User: How does this nanobody sit on its target, a bacterial Holliday junction resolvase?
Target: MNAKRKGTRNEHRSRRLLETAGYCVTRAAGSLGAWDLIGVSATDFVLVQCKSNRAPAPAERETLAAFPCPANCKRLVHVWHDRQRWPEVREL
Starting design: QVQLQESGGGLVQAGGSLRLSCAASGRTSSIAEIGWFRQAPGTEREFVAAIEWNGGRTYYADSVKGRFTISIDKAKNTVYLQMNSLKPEDTAVYYCAALTITASGNGAIYWGQGTQVTVSS

Folding the sequences together gives this model.
Amino acid sequence: MNAKRKGTRNEHRSRRLLETAGYCVTRAAGSLGAWDLIGVSATDFVLVQCKSNRAPAPAERETLAAFPCPANCKRLVHVWHDRQRWPEVREL
Amino acid sequence: QVQLQESGGGLVQAGGSLRLSCAASGRTSSIAEIGWFRQAPGTEREFVAAIEWNGGRTYYADSVKGRFTISIDKAKNTVYLQMNSLKPEDTAVYYCAALTITASGNGAIYWGQGTQVTVSS
């Protein structure tokens, strides 16, 4: 599976997990484009970047962690490793 | 935040069947998926089966497809693994595990204590 198809598949897997957890989910774009997904629930928001096999590099992690969001919003990274059922979830 | 209690393990002859149960308690509303992993001595823990807490889609490892069935009783917050046509290579400690993904559950994995399944030839 090439890297582009793996990244798209893992993004879909993350979307499904968020939907199952009760979020309405959309792809991030425009000024939110540092993120892959936005999840909205009745009480909170999540901003999610999906990574394959590696966590974000330190500079990228710092950029994501500094991204402004309200108190009821969490910044998350889903790191998908080959052959694992569930992602490693990191809160920034 | 989520507690998991497995039951139903034991000794069974090859070709036999066994049903494992996993009772979930605590903040079960934060669970996205719940399922089963197993670990034999000297090996890495491996995925067996999972079911979405809501929506009911199921997932199986290739090694158990057609033999194992995962199901959920949401009224009892209990997940079952029906294991048929058991083989000696199914011998392992079976762990119930739940993935939570919410701001309140923050994406943690919760594990039960495990239940031994031994399949004799």

Advisor: Numbering each chain sequentially, the binder's E33, F37, A97, L99 and I109 surround target W86. Binder E33 and E52 form salt bridges with target R85 and R16 respectively, while CDR3 lays I101 against the target helix at L17, L18 and A21. Every structure and change in binding here is a computed prediction, not a measurement. Each design is compared with the best so far, the parent.

User: What does Y59V+L99S+A103K do?

Advisor: The modelled interaction gets much weaker. In the parent, Y59 rests on target R85, L99 on L17 and W86, and A103 on K74. The variant has no reliable placement, so lost packing and repulsion between lysines are only possible causes.

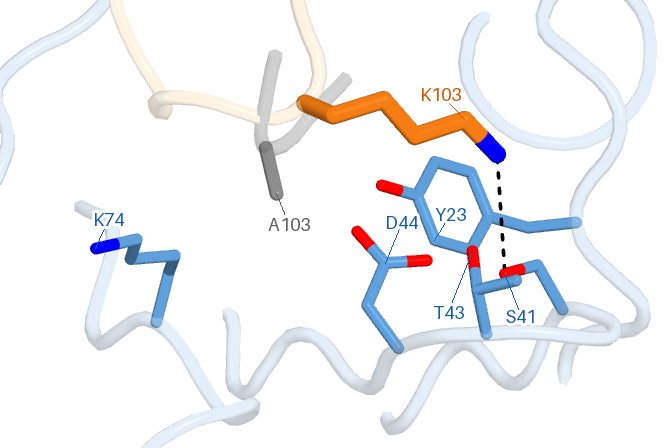
A103K near target Y23, D44 and K74, with the old side chain gray, the new one orange and target residues blue. Throughout, dashed lines are the polar contacts of just the one model drawn; the text goes by what most predictions agree on, which may be fewer bonds.

User: And E33F+Y59F?

Advisor: It weakens the modelled interaction sharply, leaving the binder's position uncertain. Phenylalanine cannot reproduce E33's salt bridge to target R85 or hydrogen bond to W86, plausibly a greater loss than Y59's hydroxyl.

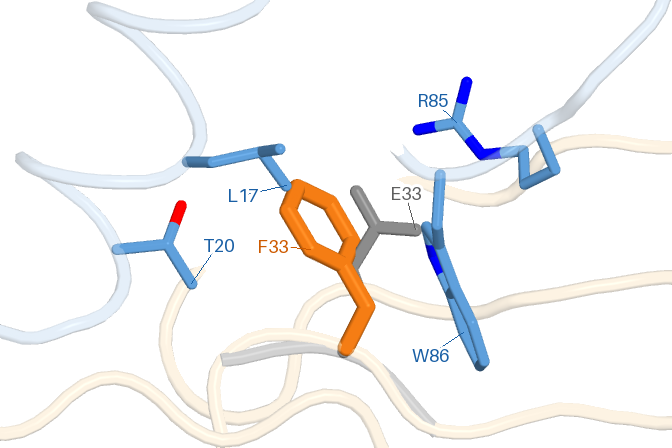
E33F overlaid on the parent's pose, beside target R85 and W86.

User: What about G35L+A98D+L99I?

Advisor: The predicted interaction is far weaker, with no settled complex. All three parent residues lie by target W86, G35 and A98 only grazing it. Added bulk or a buried charge may disrupt the fit around that ring.

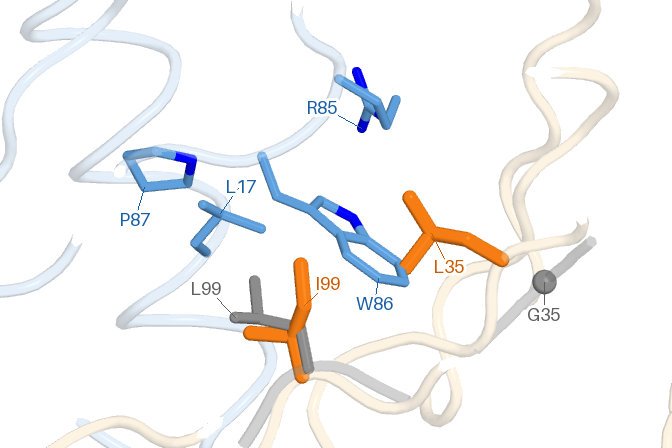
L99I and G35L overlaid on the parent's pose, near target L17 and W86.

User: How does G35Y+Y59W+G107V fare?

Advisor: The modelled interaction becomes much weaker. The parent's glycines brush target W86 and V89, and Y59 meets R85. Every replacement is larger, suggesting crowding, but there is no dependable structure to confirm it.

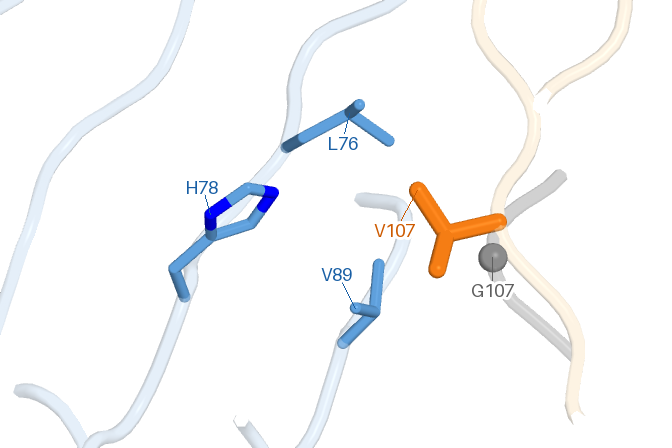
G107V overlaid on the parent's pose, near target L76, H78 and V89.

User: What happens with L99Y+T102I?

Advisor: The modelled interaction is essentially unchanged, so the parent stays. Y99 keeps leucine's contacts with target L17 and W86 and reaches P87 and V89, while I102 loses threonine's contact with Y23. Gain and loss may cancel.

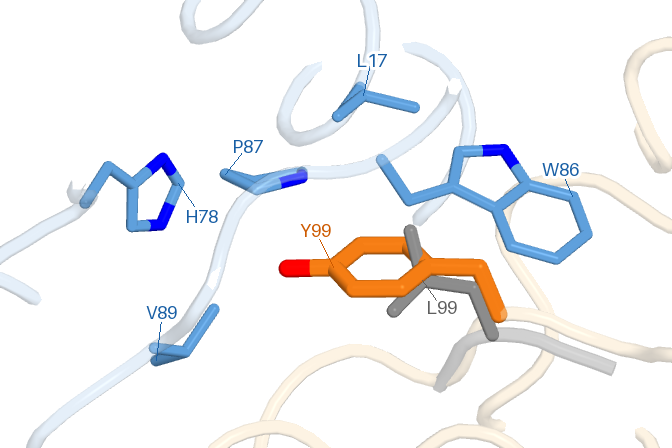
L99Y among target L17, W86, P87 and V89.

User: And E52Q+Y59K+L99I?

Advisor: The modelled interaction weakens greatly, and no clear binding mode emerges. E52Q removes the charge paired with target R16, and Y59K puts a positive charge where tyrosine met R85. Both seem ill suited to these arginines.

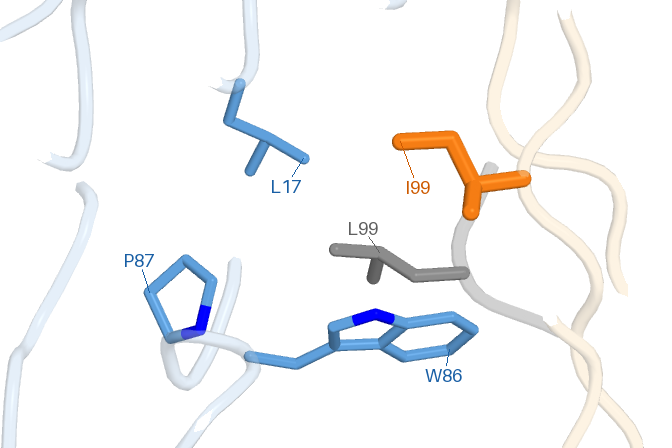
L99I beside target L17, W86 and P87.

User: What of E33N+E52K+G107N?

Advisor: This gives a far weaker predicted interaction, without a trustworthy placement. The acids pairing with target R85 and R16 both disappear, which probably matters more than changing G107's faint contact with V89.

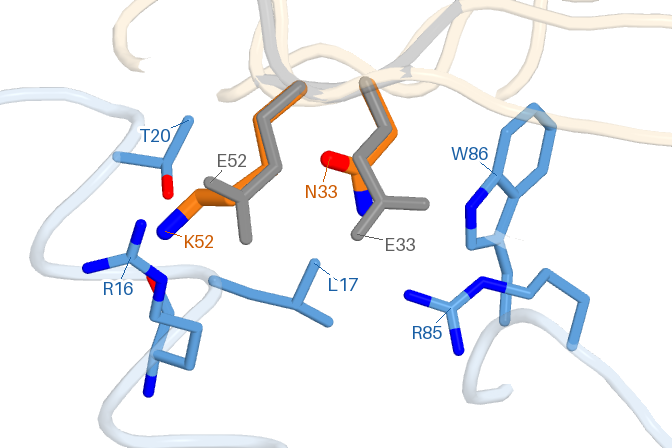
E33N and E52K overlaid on the parent's pose, near target R16, R85 and W86.

User: How about E52Y+N54Y+A97F?

Advisor: The modelled interaction gets much weaker. In the parent, E52 pairs with target R16, N54 hydrogen-bonds to T20's backbone, and A97 fits against W86. Aromatic rings may be too bulky here, though the variant's arrangement is unresolved.

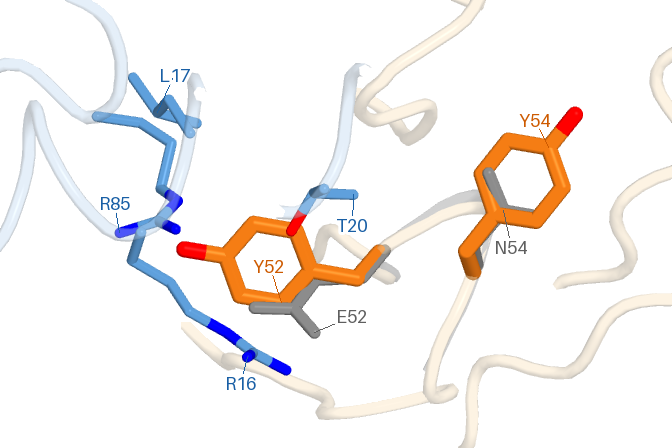
E52Y and N54Y overlaid on the parent's pose, near target R16 and T20.

User: What does Y59L+A103L+G107D do?

Advisor: The modelled interaction probably gets weaker. L59 still rests on target R85, but L103 trades alanine's packing against K74 for a glancing contact with E91, and D107 loses glycine's light touch on V89. CDR3 may sit more loosely.

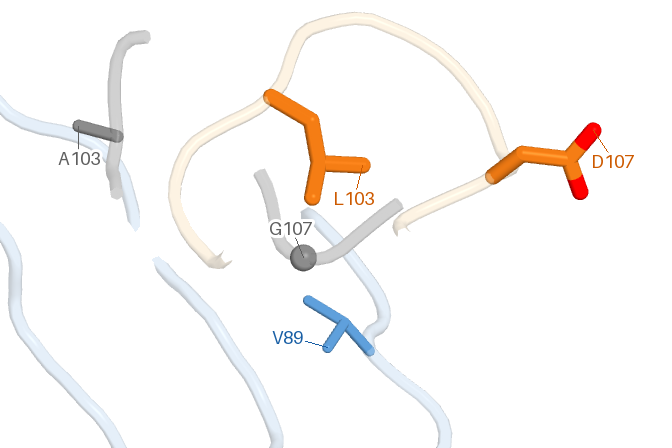
A103L and G107D near target V89, with the parent overlaid on the new pose.

User: And A97Q+A98L?

Advisor: A much weaker modelled interaction results, with no convincing placement. Both alanines adjoin target W86, A97 more closely, so longer side chains may take up room the tryptophan needs.

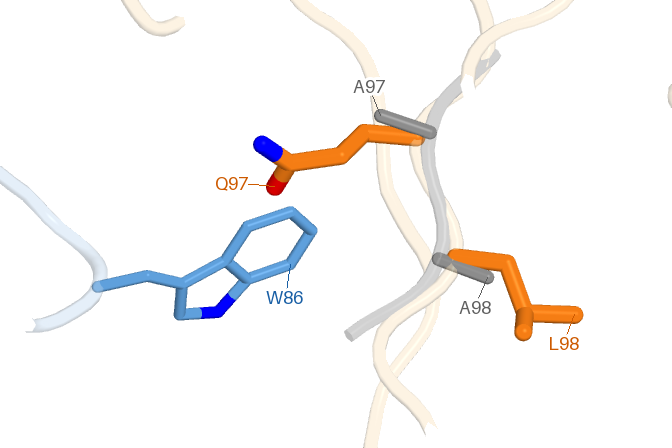
A97Q and A98L overlaid on the parent's pose, beside target W86.

User: What about G35R+Y59T+G107A?

Advisor: The predicted interaction is far weaker, and the complex is poorly defined. Arginine may crowd target W86 where glycine just met it, while threonine offers R85 less surface than tyrosine does.

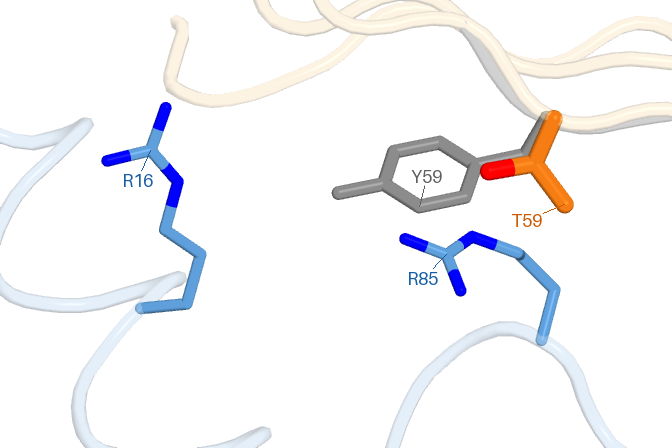
Y59T overlaid on the parent's pose, near target R16 and R85.

User: How does L99N+I101P+T102I fare?

Advisor: The modelled interaction gets much stronger, and this design becomes the parent. N99 keeps target W86 but gives up L17, which binder A32 now meets. P101 retains isoleucine's packing against target L17, L18 and A21 and adds a backbone hydrogen bond to H78. I102 keeps target Y23, reaches L76 and makes a backbone hydrogen bond to K74.

Proline restricts the backbone and may shape CDR3 for these bonds. T102I brings no net gain alongside L99Y, so its value may depend on its neighbours, and no replacement can take sole credit.

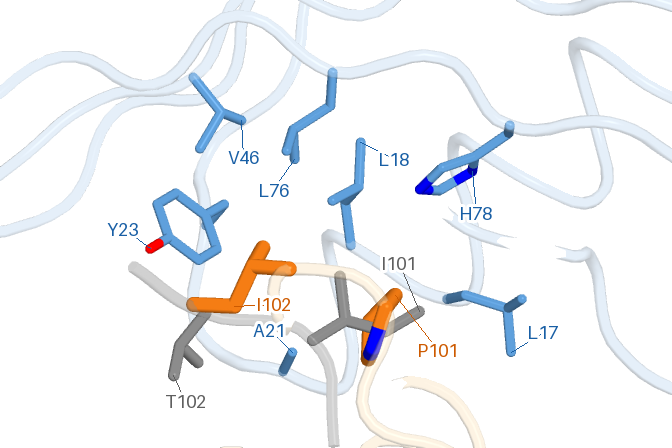
I101P and T102I among target L17, L18, A21, Y23, L76 and H78.

User: What happens with G55S+N99S+P101L?

Advisor: The modelled interaction weakens greatly. Position 55 stays clear of the target, and S99 still meets W86. L101 covers the target helix but lacks the bond to H78, while binder I102 and S104 lose target L76 and E91 respectively. That fits a role for proline in shaping the loop.

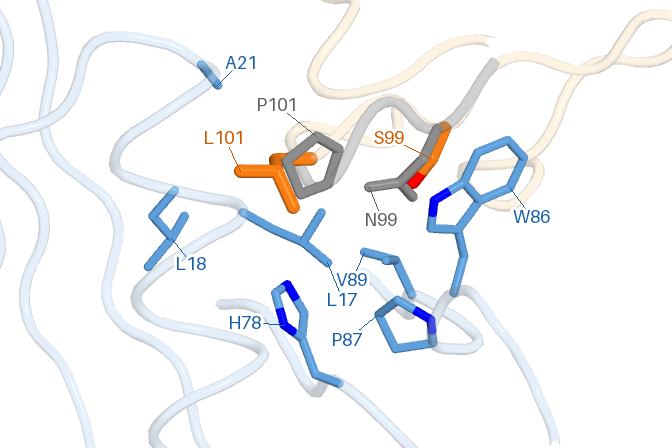
P101L and N99S near target L17, A21, H78 and W86.

User: And I102L+S104F?

Advisor: The predicted interaction becomes far weaker. L102 keeps target Y23 but loses L76 and the backbone bond to K74, and F104 loses serine's contact with E91. Isoleucine's branching, serine's small size or both may matter more than hydrophobicity alone.

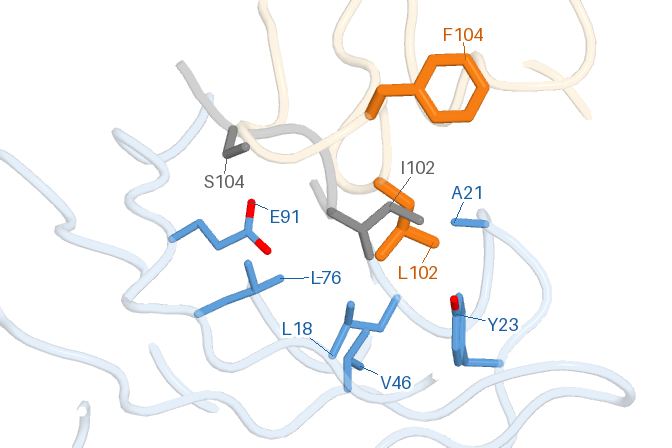
I102L and S104F near target Y23, L76 and E91.

User: What does S30R+A103M do?

Advisor: It strengthens the modelled interaction, and both replacements carry forward. Where serine only grazed target A21, R30 packs against A21 and Y23, hydrogen-bonds to Y23, S41 and A21's backbone, and forms a salt bridge with D44. M103 merely skims target K74 and V89, much as alanine skimmed V89, so the long, charged arginine is the likelier contributor.

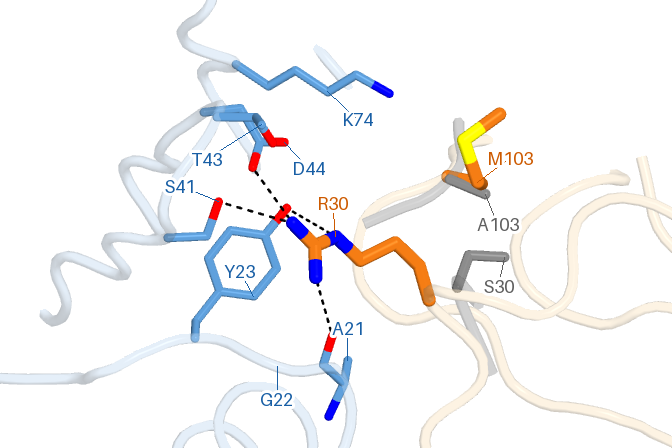
S30R and A103M near target A21, Y23, S41, D44 and K74.

User: What about R30S+N99S?

Advisor: The modelled interaction gets weaker. S30 loses arginine's whole network, and binder I102 slips off target V46, while S99 still meets W86. This supports R30's importance without isolating it.

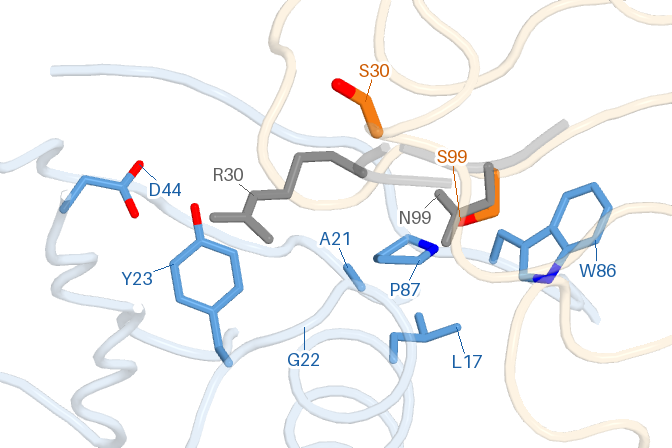
R30S and N99S near target A21, Y23, D44 and W86.

User: And R30E+E33W+P101Y?

Advisor: The modelled interaction is much weaker, with no credible arrangement. R30E puts an acid where arginine paired with target D44, E33W removes R85's partner, and P101Y gives up proline's rigidity. Any of these could contribute.

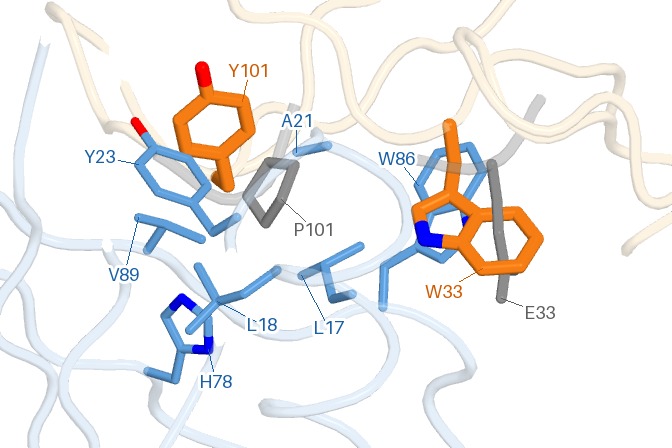
P101Y and E33W near target L17, A21, H78 and W86.

User: How does E52K+N54D+S104K fare?

Advisor: The predicted interaction weakens. K52 gains a hydrogen bond to target T20 but forfeits the salt bridge with R16, and D54 loses the bond to T20's backbone. K104 only brushes target V89, R90 and E91, where serine sat snugly, and binder I102 loses its bond to K74. The gain apparently cannot offset the losses.

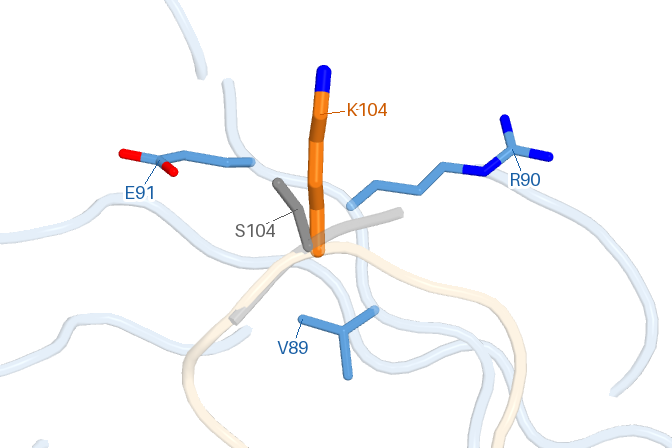
S104K beside target V89, R90 and E91.

User: What happens with I34M+P101I+M103A?

Advisor: The modelled interaction gets far weaker. M34 gains a faint contact with target W86, and A103 settles against V89 and R90. I101 still covers the target helix but lacks the bond to H78, while binder I102 loses V46, L76 and its bond to K74, now only packing against that lysine. The resemblance to the P101L design again suggests that proline positions its neighbour.

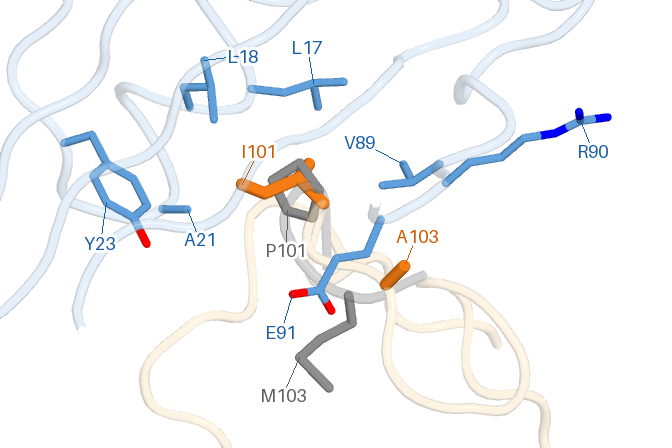
P101I and M103A near target L17, L18, A21, V89 and R90.

User: Which design is best overall?

Advisor: The one carrying S30R+L99N+I101P+T102I+A103M, whose modelled interaction is much stronger than the starting design's, with a confidently predicted interface.
Its sequence: QVQLQESGGGLVQAGGSLRLSCAASGRTSRIAEIGWFRQAPGTEREFVAAIEWNGGRTYYADSVKGRFTISIDKAKNTVYLQMNSLKPEDTAVYYCAANTPIMSGNGAIYWGQGTQVTVSS

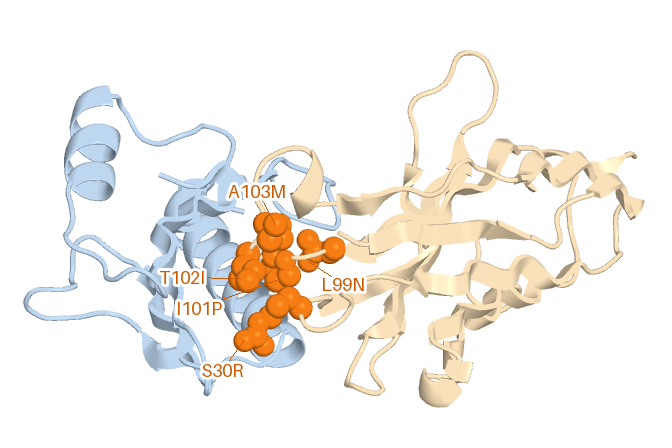
The whole final complex, target pale blue and binder pale orange, with side chains that differ from the start as orange spheres.

User: What does this target want from a binder?

Advisor: The predictions favor a CDR3 that combines hydrophobic packing with backbone hydrogen bonds: P101 against the target helix and bonded to H78, and I102 against Y23, V46 and L76 and bonded to K74. Small S104 and G105 follow the target strand around V89. They also favor complementary charges, with binder R30 facing target D44, E33 facing R85 and E52 facing R16, supported by N54 at T20 and Y59 on R85. Around target W86, they favor keeping binder G35, A97 and A98 small, with F37, N99 and I109 lining the site.

Because the replacements come in groups, individual roles remain inferences. Still, the predictions argue against adding bulk at binder positions 35, 97 and 98, removing the salt bridges, enlarging S104, or exchanging P101 or I102 for other hydrophobic residues.